The surface this binder covers on its target, a pyridoxamine 5'-phosphate oxidase N-terminal domain-containing protein from Nitrosotenuis, is built from helices, strands and loops. It mixes aromatic and aliphatic side chains with polar and charged ones.

Target sequence: MVLIPEKIKQLIRKEKAFVVGTADKMGMPNVSPRTTFFLAPDGTIYWLELFKHKTYRNFQTNPWCSITVFDKKRLGGYQIKGKVQVVIDKKTRADITARIIDRLTREHRQRILKENKNPHLVKFVPKIFYSLNPNELSDSPLGLEATEESLNAANMQW

Starting design, a 92-residue minibinder: SEEEQIAHEKAVLARIRKLLAQARAAVERFGKAKPEDEEPIDDEIDRLFFQIPGIFDDNDMENPALHKEYEALRDQLEALHKKFQAIIKAKQ

Here is the predicted structure of the unmutated complex.
């Protein structure tokens, strides 16, 4: 199993938000923020799909997504490409959903649960990691062996 | 009406049965696939394991006989997911 590097986890904890990029079947992209999530001790990222908007609909036909966390002060950050899964195990789903919801104010929690009878708990499965820091353009992906295609992409100039 | 609700519930069950059959076939193909052929099949399975729970989460069954089948299909989905995870582990 590929695990999220500690430096990326630290930035996610600091920013308390990340952006999820998805695409539909034809490749049309969508980008939306996530602030209601759980970063588990083992580095697994979970979030709730509360409103079934474009991100949720894109997952119906394309399980790939990109997570970006950016440090605006340092003008840098990280991108993680991977796939999503729905948490099907009832105990795991209940336990993690409760952890996410318990971090909310009581009023916000009640509103979310009233409006979302059965929210989906999504598990993010990371595959490829990139640095978005300008001085690290040639860094090899963490968690996977570098491929010739990956190395060629890292050597490209924007 | 009651007739419309029963027709809706039957349509929901038919949709779940169809998608679950597709998921079973895809999991079987994944188990037999060579490593280089796995990713497209894994993508198909991941889409189905995202879609099917959504149908369960969006729908309830009022008719007792339809509710019984609905819960059996949910149990089948959970079992299939465990089977898929076991196949992934064995291939690692």
């Amino acid at each position: 199993m590929v695990l999220i590097p500690e430096k990326i986890k630290q930035l996610i904890r600091k920013e308390k938000a990340f952006v999820v990029g998805t695409a539909d079947k034809m490749g049309m992209p969508n980008v939306s923020p996530r602030t209601t999530f759980f970063l588990a001790p083992d580095g697994t990222i979970y979030w709730l799909e509360l409103f079934k908007h474009k991100t949720y609909r894109n997952f119906q036909t394309n399980p790939w997504c990109s997570i970006t966390v950016f440090d605006k002060k340092r003008l840098g950050g990280y991108q993680i490409k991977g796939k999503v899964q729905v948490v099907i195990d009832k105990k795991t789903r209940a336990d993690i959903t409760a952890r996410i919801i318990d971090r909310l104010t009581r009023e916000h929690r009640q509103r979310i649960l009233k409006e979302n009878k059965n929210p989906h708990l999504v598990k993010f499965v990371p595959k490829i990691f990139y640095s978005l820091n300008p001085n690290e353009l040639s860094d090899s992906p963490l968690g996977l062996e570098a491929t010739e295609e990956s190395l060629n992409a890292a050597n490209m100039q924007w | 009406s009651e007739e419309e609700q029963i027709a809706h519930e039957k349509a929901v069950l038919a949709r779940i049965r169809k998608l679950l059959a597709q998921a079973r076939a895809a999991v079987e193909r994944f188990g037999k696939a060579k490593p280089e052929d796995e990713e497209p099949i894994d993508d198909e399975i991941d889409r189905l394991f995202f879609q099917i729970p959504g149908i369960f989460d969006d729908n309830d069954m009022e008719n007792p006989a339809l509710h019984k089948e609905y819960e059996a299909l949910r149990d089948q989905l959970e079992a299939l997911h465990k089977k898929f995870q076991a196949i992934i582990k064995a291939k690692q």

The structures and binding effects described here are inferred by computation, not observed in experiments.

The binder's second helix makes most of the contacts, meeting target residues that include Y56, F59 to W64, K83, V86 and I88. Its third helix reaches target I88 and K90. Each round makes one or more replacements in the working design, the best so far, and is judged against it.

## Round 1: P40A

Q: Binder P40, in the second helix, has no lasting contact with the target. What does P40A do?

A: Predicted stability stays about the same, and the replacement is not kept. Alanine also makes no lasting contact, and binder D60 loses its salt bridge to target K117. Alanine usually suits a helix better than proline, but no benefit shows here.

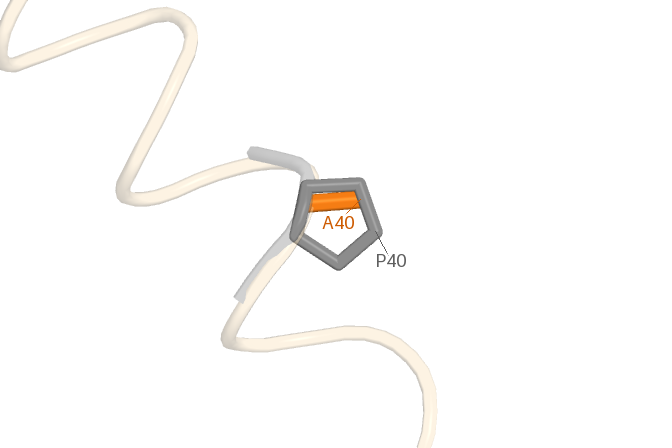
P40A, with no target residue near enough to draw; close-ups show old side chains in gray, new ones in orange and target residues in blue. These views use one predicted model apiece and draw its polar contacts as dashes; the description keeps to bonds found in a majority of the models.

## Round 2: D43E+F50M+R74H

Q: Binder D43 hydrogen-bonds to target W64 and pairs with K83. Binder F50 lies against target Y56, F59, Q60, V84, V86 and V122, and binder R74 against target K90. How does D43E+F50M+R74H fare?

A: It is predicted to leave stability much as it was, so the working design stands. Binder E43 has no steady partner, H74 still meets target K90, and the salt bridges from binder D42 and D58 disappear. Binder M50 retains target Y56, F59, Q60 and V86, suggesting that another sizeable hydrophobic side chain can cover this patch.

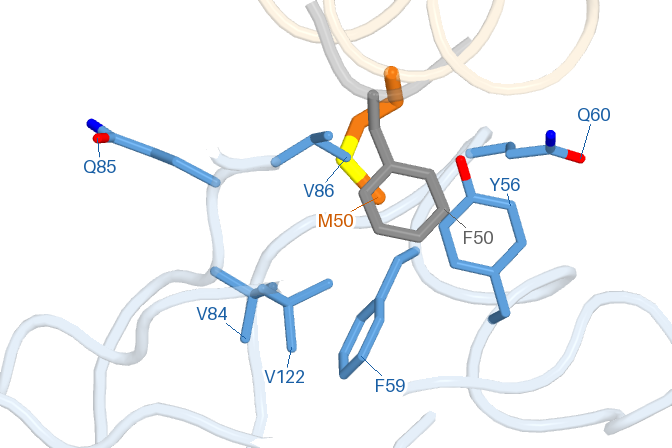
F50M with target Y56, F59, Q60, V84, Q85, V86 and V122.

## Round 3: E39D+R47S+D60R

Q: Binder E39 grazes target W64 and K83, binder R47 rests on target Q60, T61 and P63, and binder D60 pairs with target K117. What follows from E39D+R47S+D60R?

A: No appreciable change is predicted, and the set is dropped. Binder D39 holds no contact, S47 only skims target F59 to P63, and R60 just brushes target K117. The original contacts may contribute little, or opposing effects may cancel.

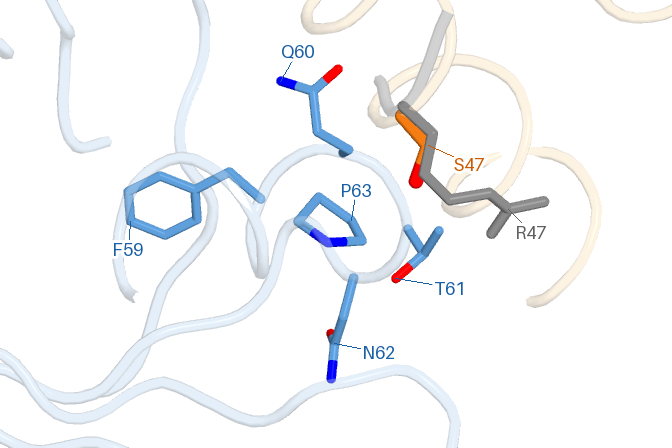
R47S with target F59 to P63.

## Round 4: H81W

Q: In the third helix, binder H81 leans on target I88. What is the effect of H81W?

A: The modelled complex is about as stable as before, so histidine stays. Tryptophan touches target Q85 as well as I88, while binder Q51 stops packing against target Q60. The larger ring apparently adds reach without net benefit.

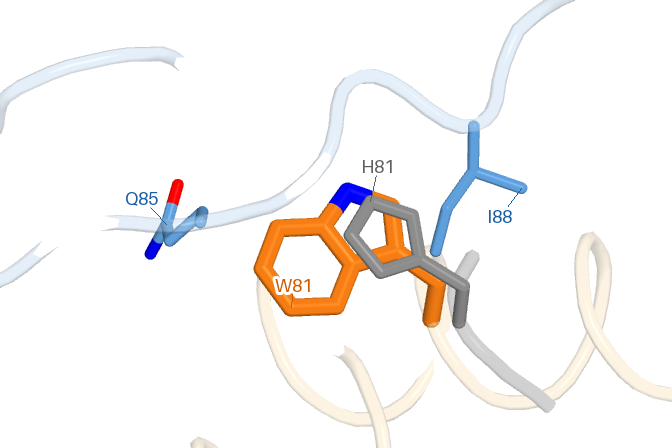
H81W with target Q85 and I88.

## Round 5: D43L+F49W+F50A

Q: Binder D43 engages target W64 and K83, binder F49 touches target I88, and binder F50 covers the patch around target Y56 and F59. What happens with D43L+F49W+F50A?

A: This combination is predicted to destabilize the complex and is discarded. The binder cannot be placed reliably, so its new contacts are unknown. Alanine plausibly leaves bare a hydrophobic patch that phenylalanine or methionine can cover, but the other replacements may share the blame.

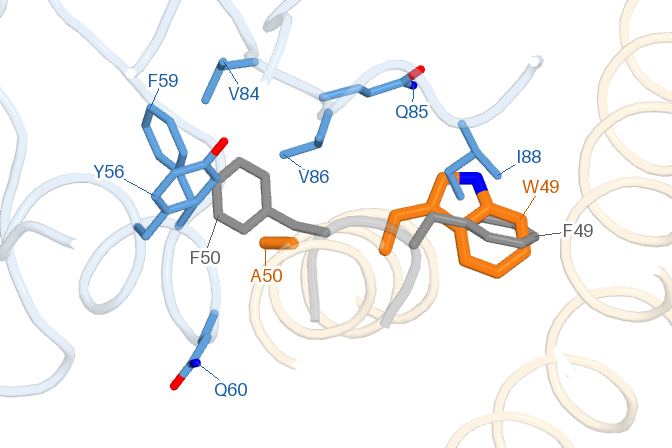
F50A and F49W with target Y56, F59, Q60, V84, Q85, V86 and I88.

## Round 6: E78Q

Q: Binder E78, in the third helix, sits against target I88. Does E78Q matter?

A: Computed stability hardly moves, and glutamate remains. Glutamine keeps the contact with target I88, though binder Q51 no longer packs against target Q60. The contact with I88 seems not to need a charge.

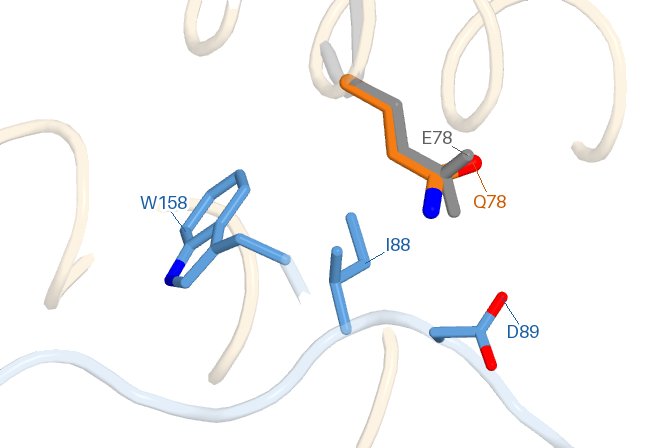
E78Q, with the old binder laid onto the new pose, beside target I88, D89 and W158.

## Round 7: D57Q

Q: Binder D57, late in the second helix, forms a salt bridge with target R93, touches N118 and hydrogen-bonds to H120. How does D57Q compare?

A: It is predicted to be about neutral and is not adopted. Glutamine touches the same target residues and hydrogen-bonds to N118 and the backbone of P119. Binder D58 gains a hydrogen bond to target H120, while binder D60 loses its salt bridge. The new hydrogen bonds may offset the lost charge pairs.

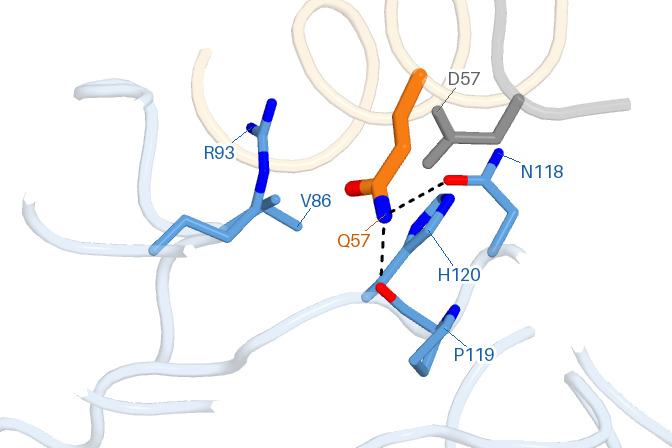
D57Q with target V86, R93, N118, P119 and H120.

## Round 8: D60E

Q: From a binder loop, D60 makes a salt bridge to target K117. What does D60E change?

A: Little changes in predicted stability, so aspartate stays. Glutamate gives up the salt bridge and only grazes target N118, which suggests that this loop pairing is dispensable.

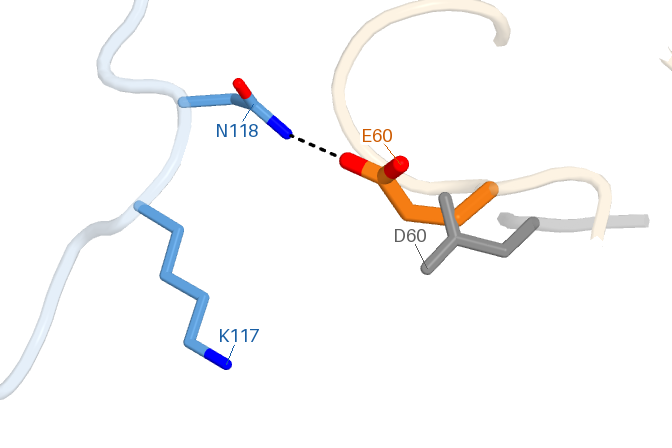
D60E with target K117 and N118.

## Round 9: D43Y

Q: Binder D43 makes polar contacts with the target strand residues W64 and K83. What comes of D43Y?

A: The prediction is essentially level, and the working design is unchanged. Tyrosine lies along target N62, P63 and W64 and hydrogen-bonds to the backbone of T61. Binder E39 now pairs with target K83, perhaps compensating for the missing aspartate.

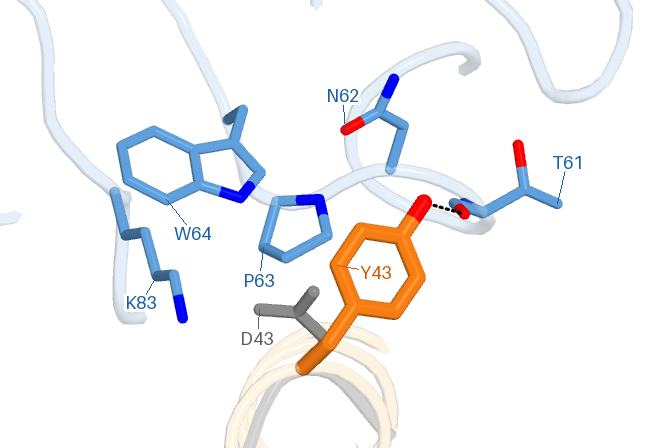
D43Y with target T61 to W64 and K83.

## Round 10: R47V

Q: Binder R47, in the second helix, stretches over target Q60, T61 and P63. What does R47V do?

A: It is predicted to stabilize the complex and enters the working design. Valine sits against target T61, N62 and P63. Serine here, alongside other replacements, brought no gain, so compact nonpolar packing is a likelier explanation than removal of the charge alone.

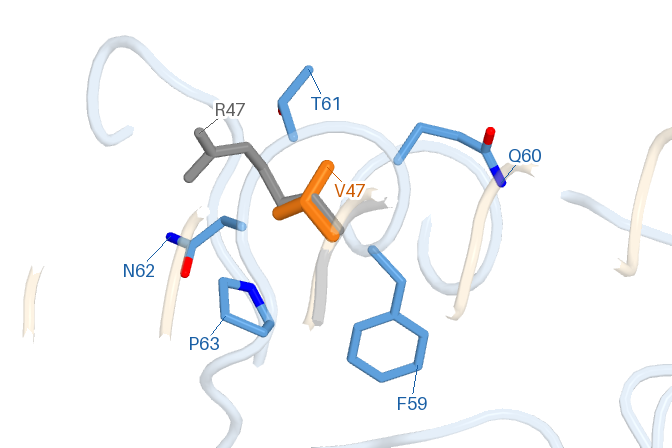
R47V with target F59 to P63.

## Round 11: D43M

Q: Binder D43 now touches target P63 as well as W64 and K83. How does D43M fare?

A: Stability is predicted to stay about level, and D43 is retained. Methionine rests on target P63 and W64 without the hydrogen bond or salt bridge, and binder V47 loses touch with P63. Nonpolar packing may roughly substitute for the polar contacts.

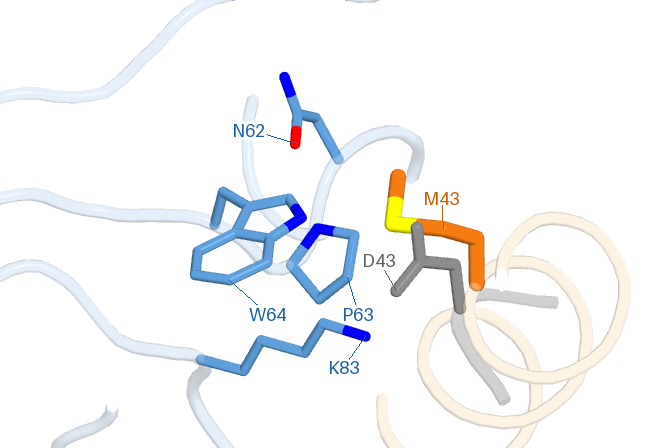
D43M with target N62, P63, W64 and K83.

## Round 12: P53V

Q: Binder P53, within the second helix, contacts target V86 and I88. What is the effect of P53V?

A: A large stabilization is predicted, and V53 is carried forward. Valine meets the same target residues, while binder F50 loses contact with target V86, so the contacts do not explain the gain. Valine may relieve strain in the helix by supplying the backbone hydrogen-bond donor that proline lacks.

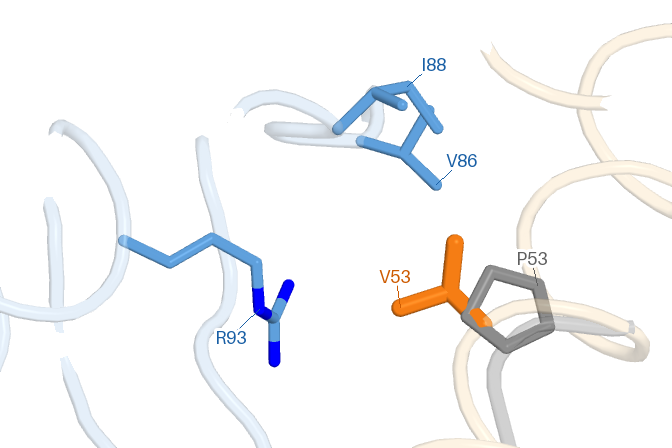
P53V with target V86, I88 and R93.

## Round 13: D46E+Y70A+R74Y

Q: Binder D46 touches target P63 and pairs with K83. In the third helix, binder Y70 and R74 currently have no persistent target contact. What follows from D46E+Y70A+R74Y?

A: Together they are predicted to stabilize the complex greatly, and all join the working design. Binder E46 switches to target Q85, with a hydrogen bond. Binder Y74 lies against target I88 and K90 and hydrogen-bonds to the I88 backbone, while A70 has no steady partner.

Elsewhere, binder E39 pairs with target K83, and binder D60 and E78 hydrogen-bond to target N118 and the K90 backbone, respectively. Firmer seating of both helices is a plausible cause, but no replacement can be credited alone.

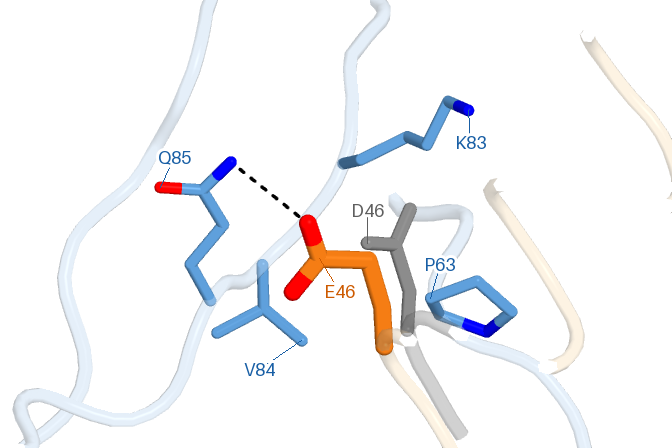
D46E with target P63, K83, V84 and Q85.

## Round 14: D43L+D57T+D75Q

Q: Binder D43 engages target P63, W64 and K83, binder D57 engages target R93, N118 and H120, and binder D75 brushes target K90. What happens with D43L+D57T+D75Q?

A: The set is predicted to destabilize the complex greatly and is rejected. Binder L43 keeps its neighbors but loses the hydrogen bond and salt bridge. Binder T57 trades its old partners for a hydrogen bond to target K52, and Q75 holds no contact. Binder E39 also leaves target W64, and binder E78 loses its bond to target K90. The combined loss of polar contacts probably matters, though the individual effects cannot be separated.

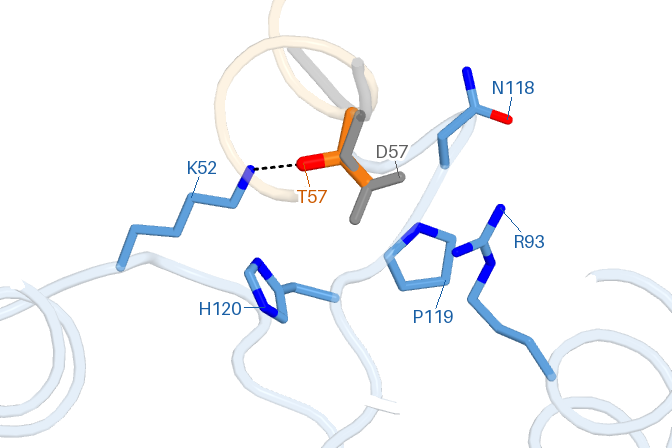
D57T with target K52, R93, N118, P119 and H120.

## Round 15: H81N

Q: Binder H81 still rests on target I88. How does H81N compare?

A: Predicted stability is about equal, so histidine is kept. Asparagine also touches target I88. With tryptophan likewise neutral, this position seems tolerant of size.

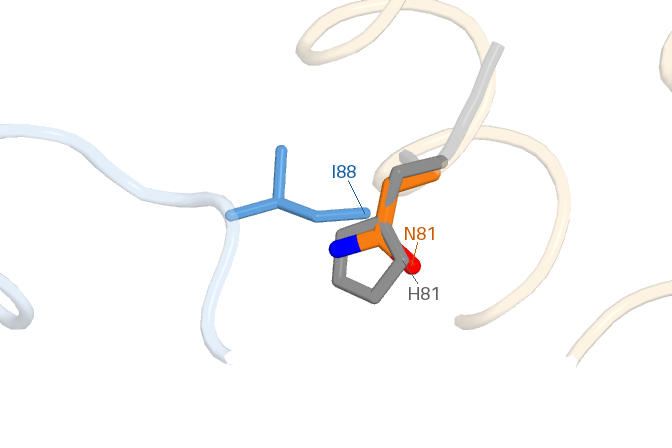
H81N with target I88.

## What the predictions favor

The best design overall carries D46E+R47V+P53V+Y70A+R74Y and is predicted to form a far more stable complex than the starting design.

Final sequence: SEEEQIAHEKAVLARIRKLLAQARAAVERFGKAKPEDEEPIDDEIEVLFFQIVGIFDDNDMENPALHKEAEALYDQLEALHKKFQAIIKAKQ

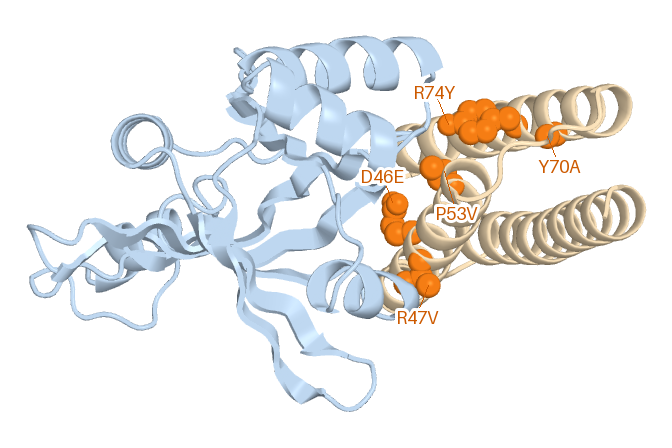
The whole final complex, with the target in pale blue, the binder in pale orange and side chains that differ from the start as orange spheres.

The predictions favor a hydrophobic face on the binder's second helix. That means a sizeable side chain at 50 against target Y56 and F59, a compact nonpolar one at 47 against target T61 to P63, and valine rather than proline at 53 beside target V86. They also favor, as a set with A70, glutamate at 46 reaching target Q85 and tyrosine at 74 against target I88 and K90.

Around this core, binder acids meet the target's positive charges: E39, D42 and D43 pair with target K83, D57 with target R93, and D58 with target K52. Binder positions 40, 60, 78 and 81 tolerate the replacements tried, as 43 tolerates tyrosine or methionine and 57 glutamine. The predictions disfavor combinations that shrink position 50 to alanine or strip the polar contacts of 43 and 57 together; both unfavorable sets also put leucine at 43, whose own effect is unknown.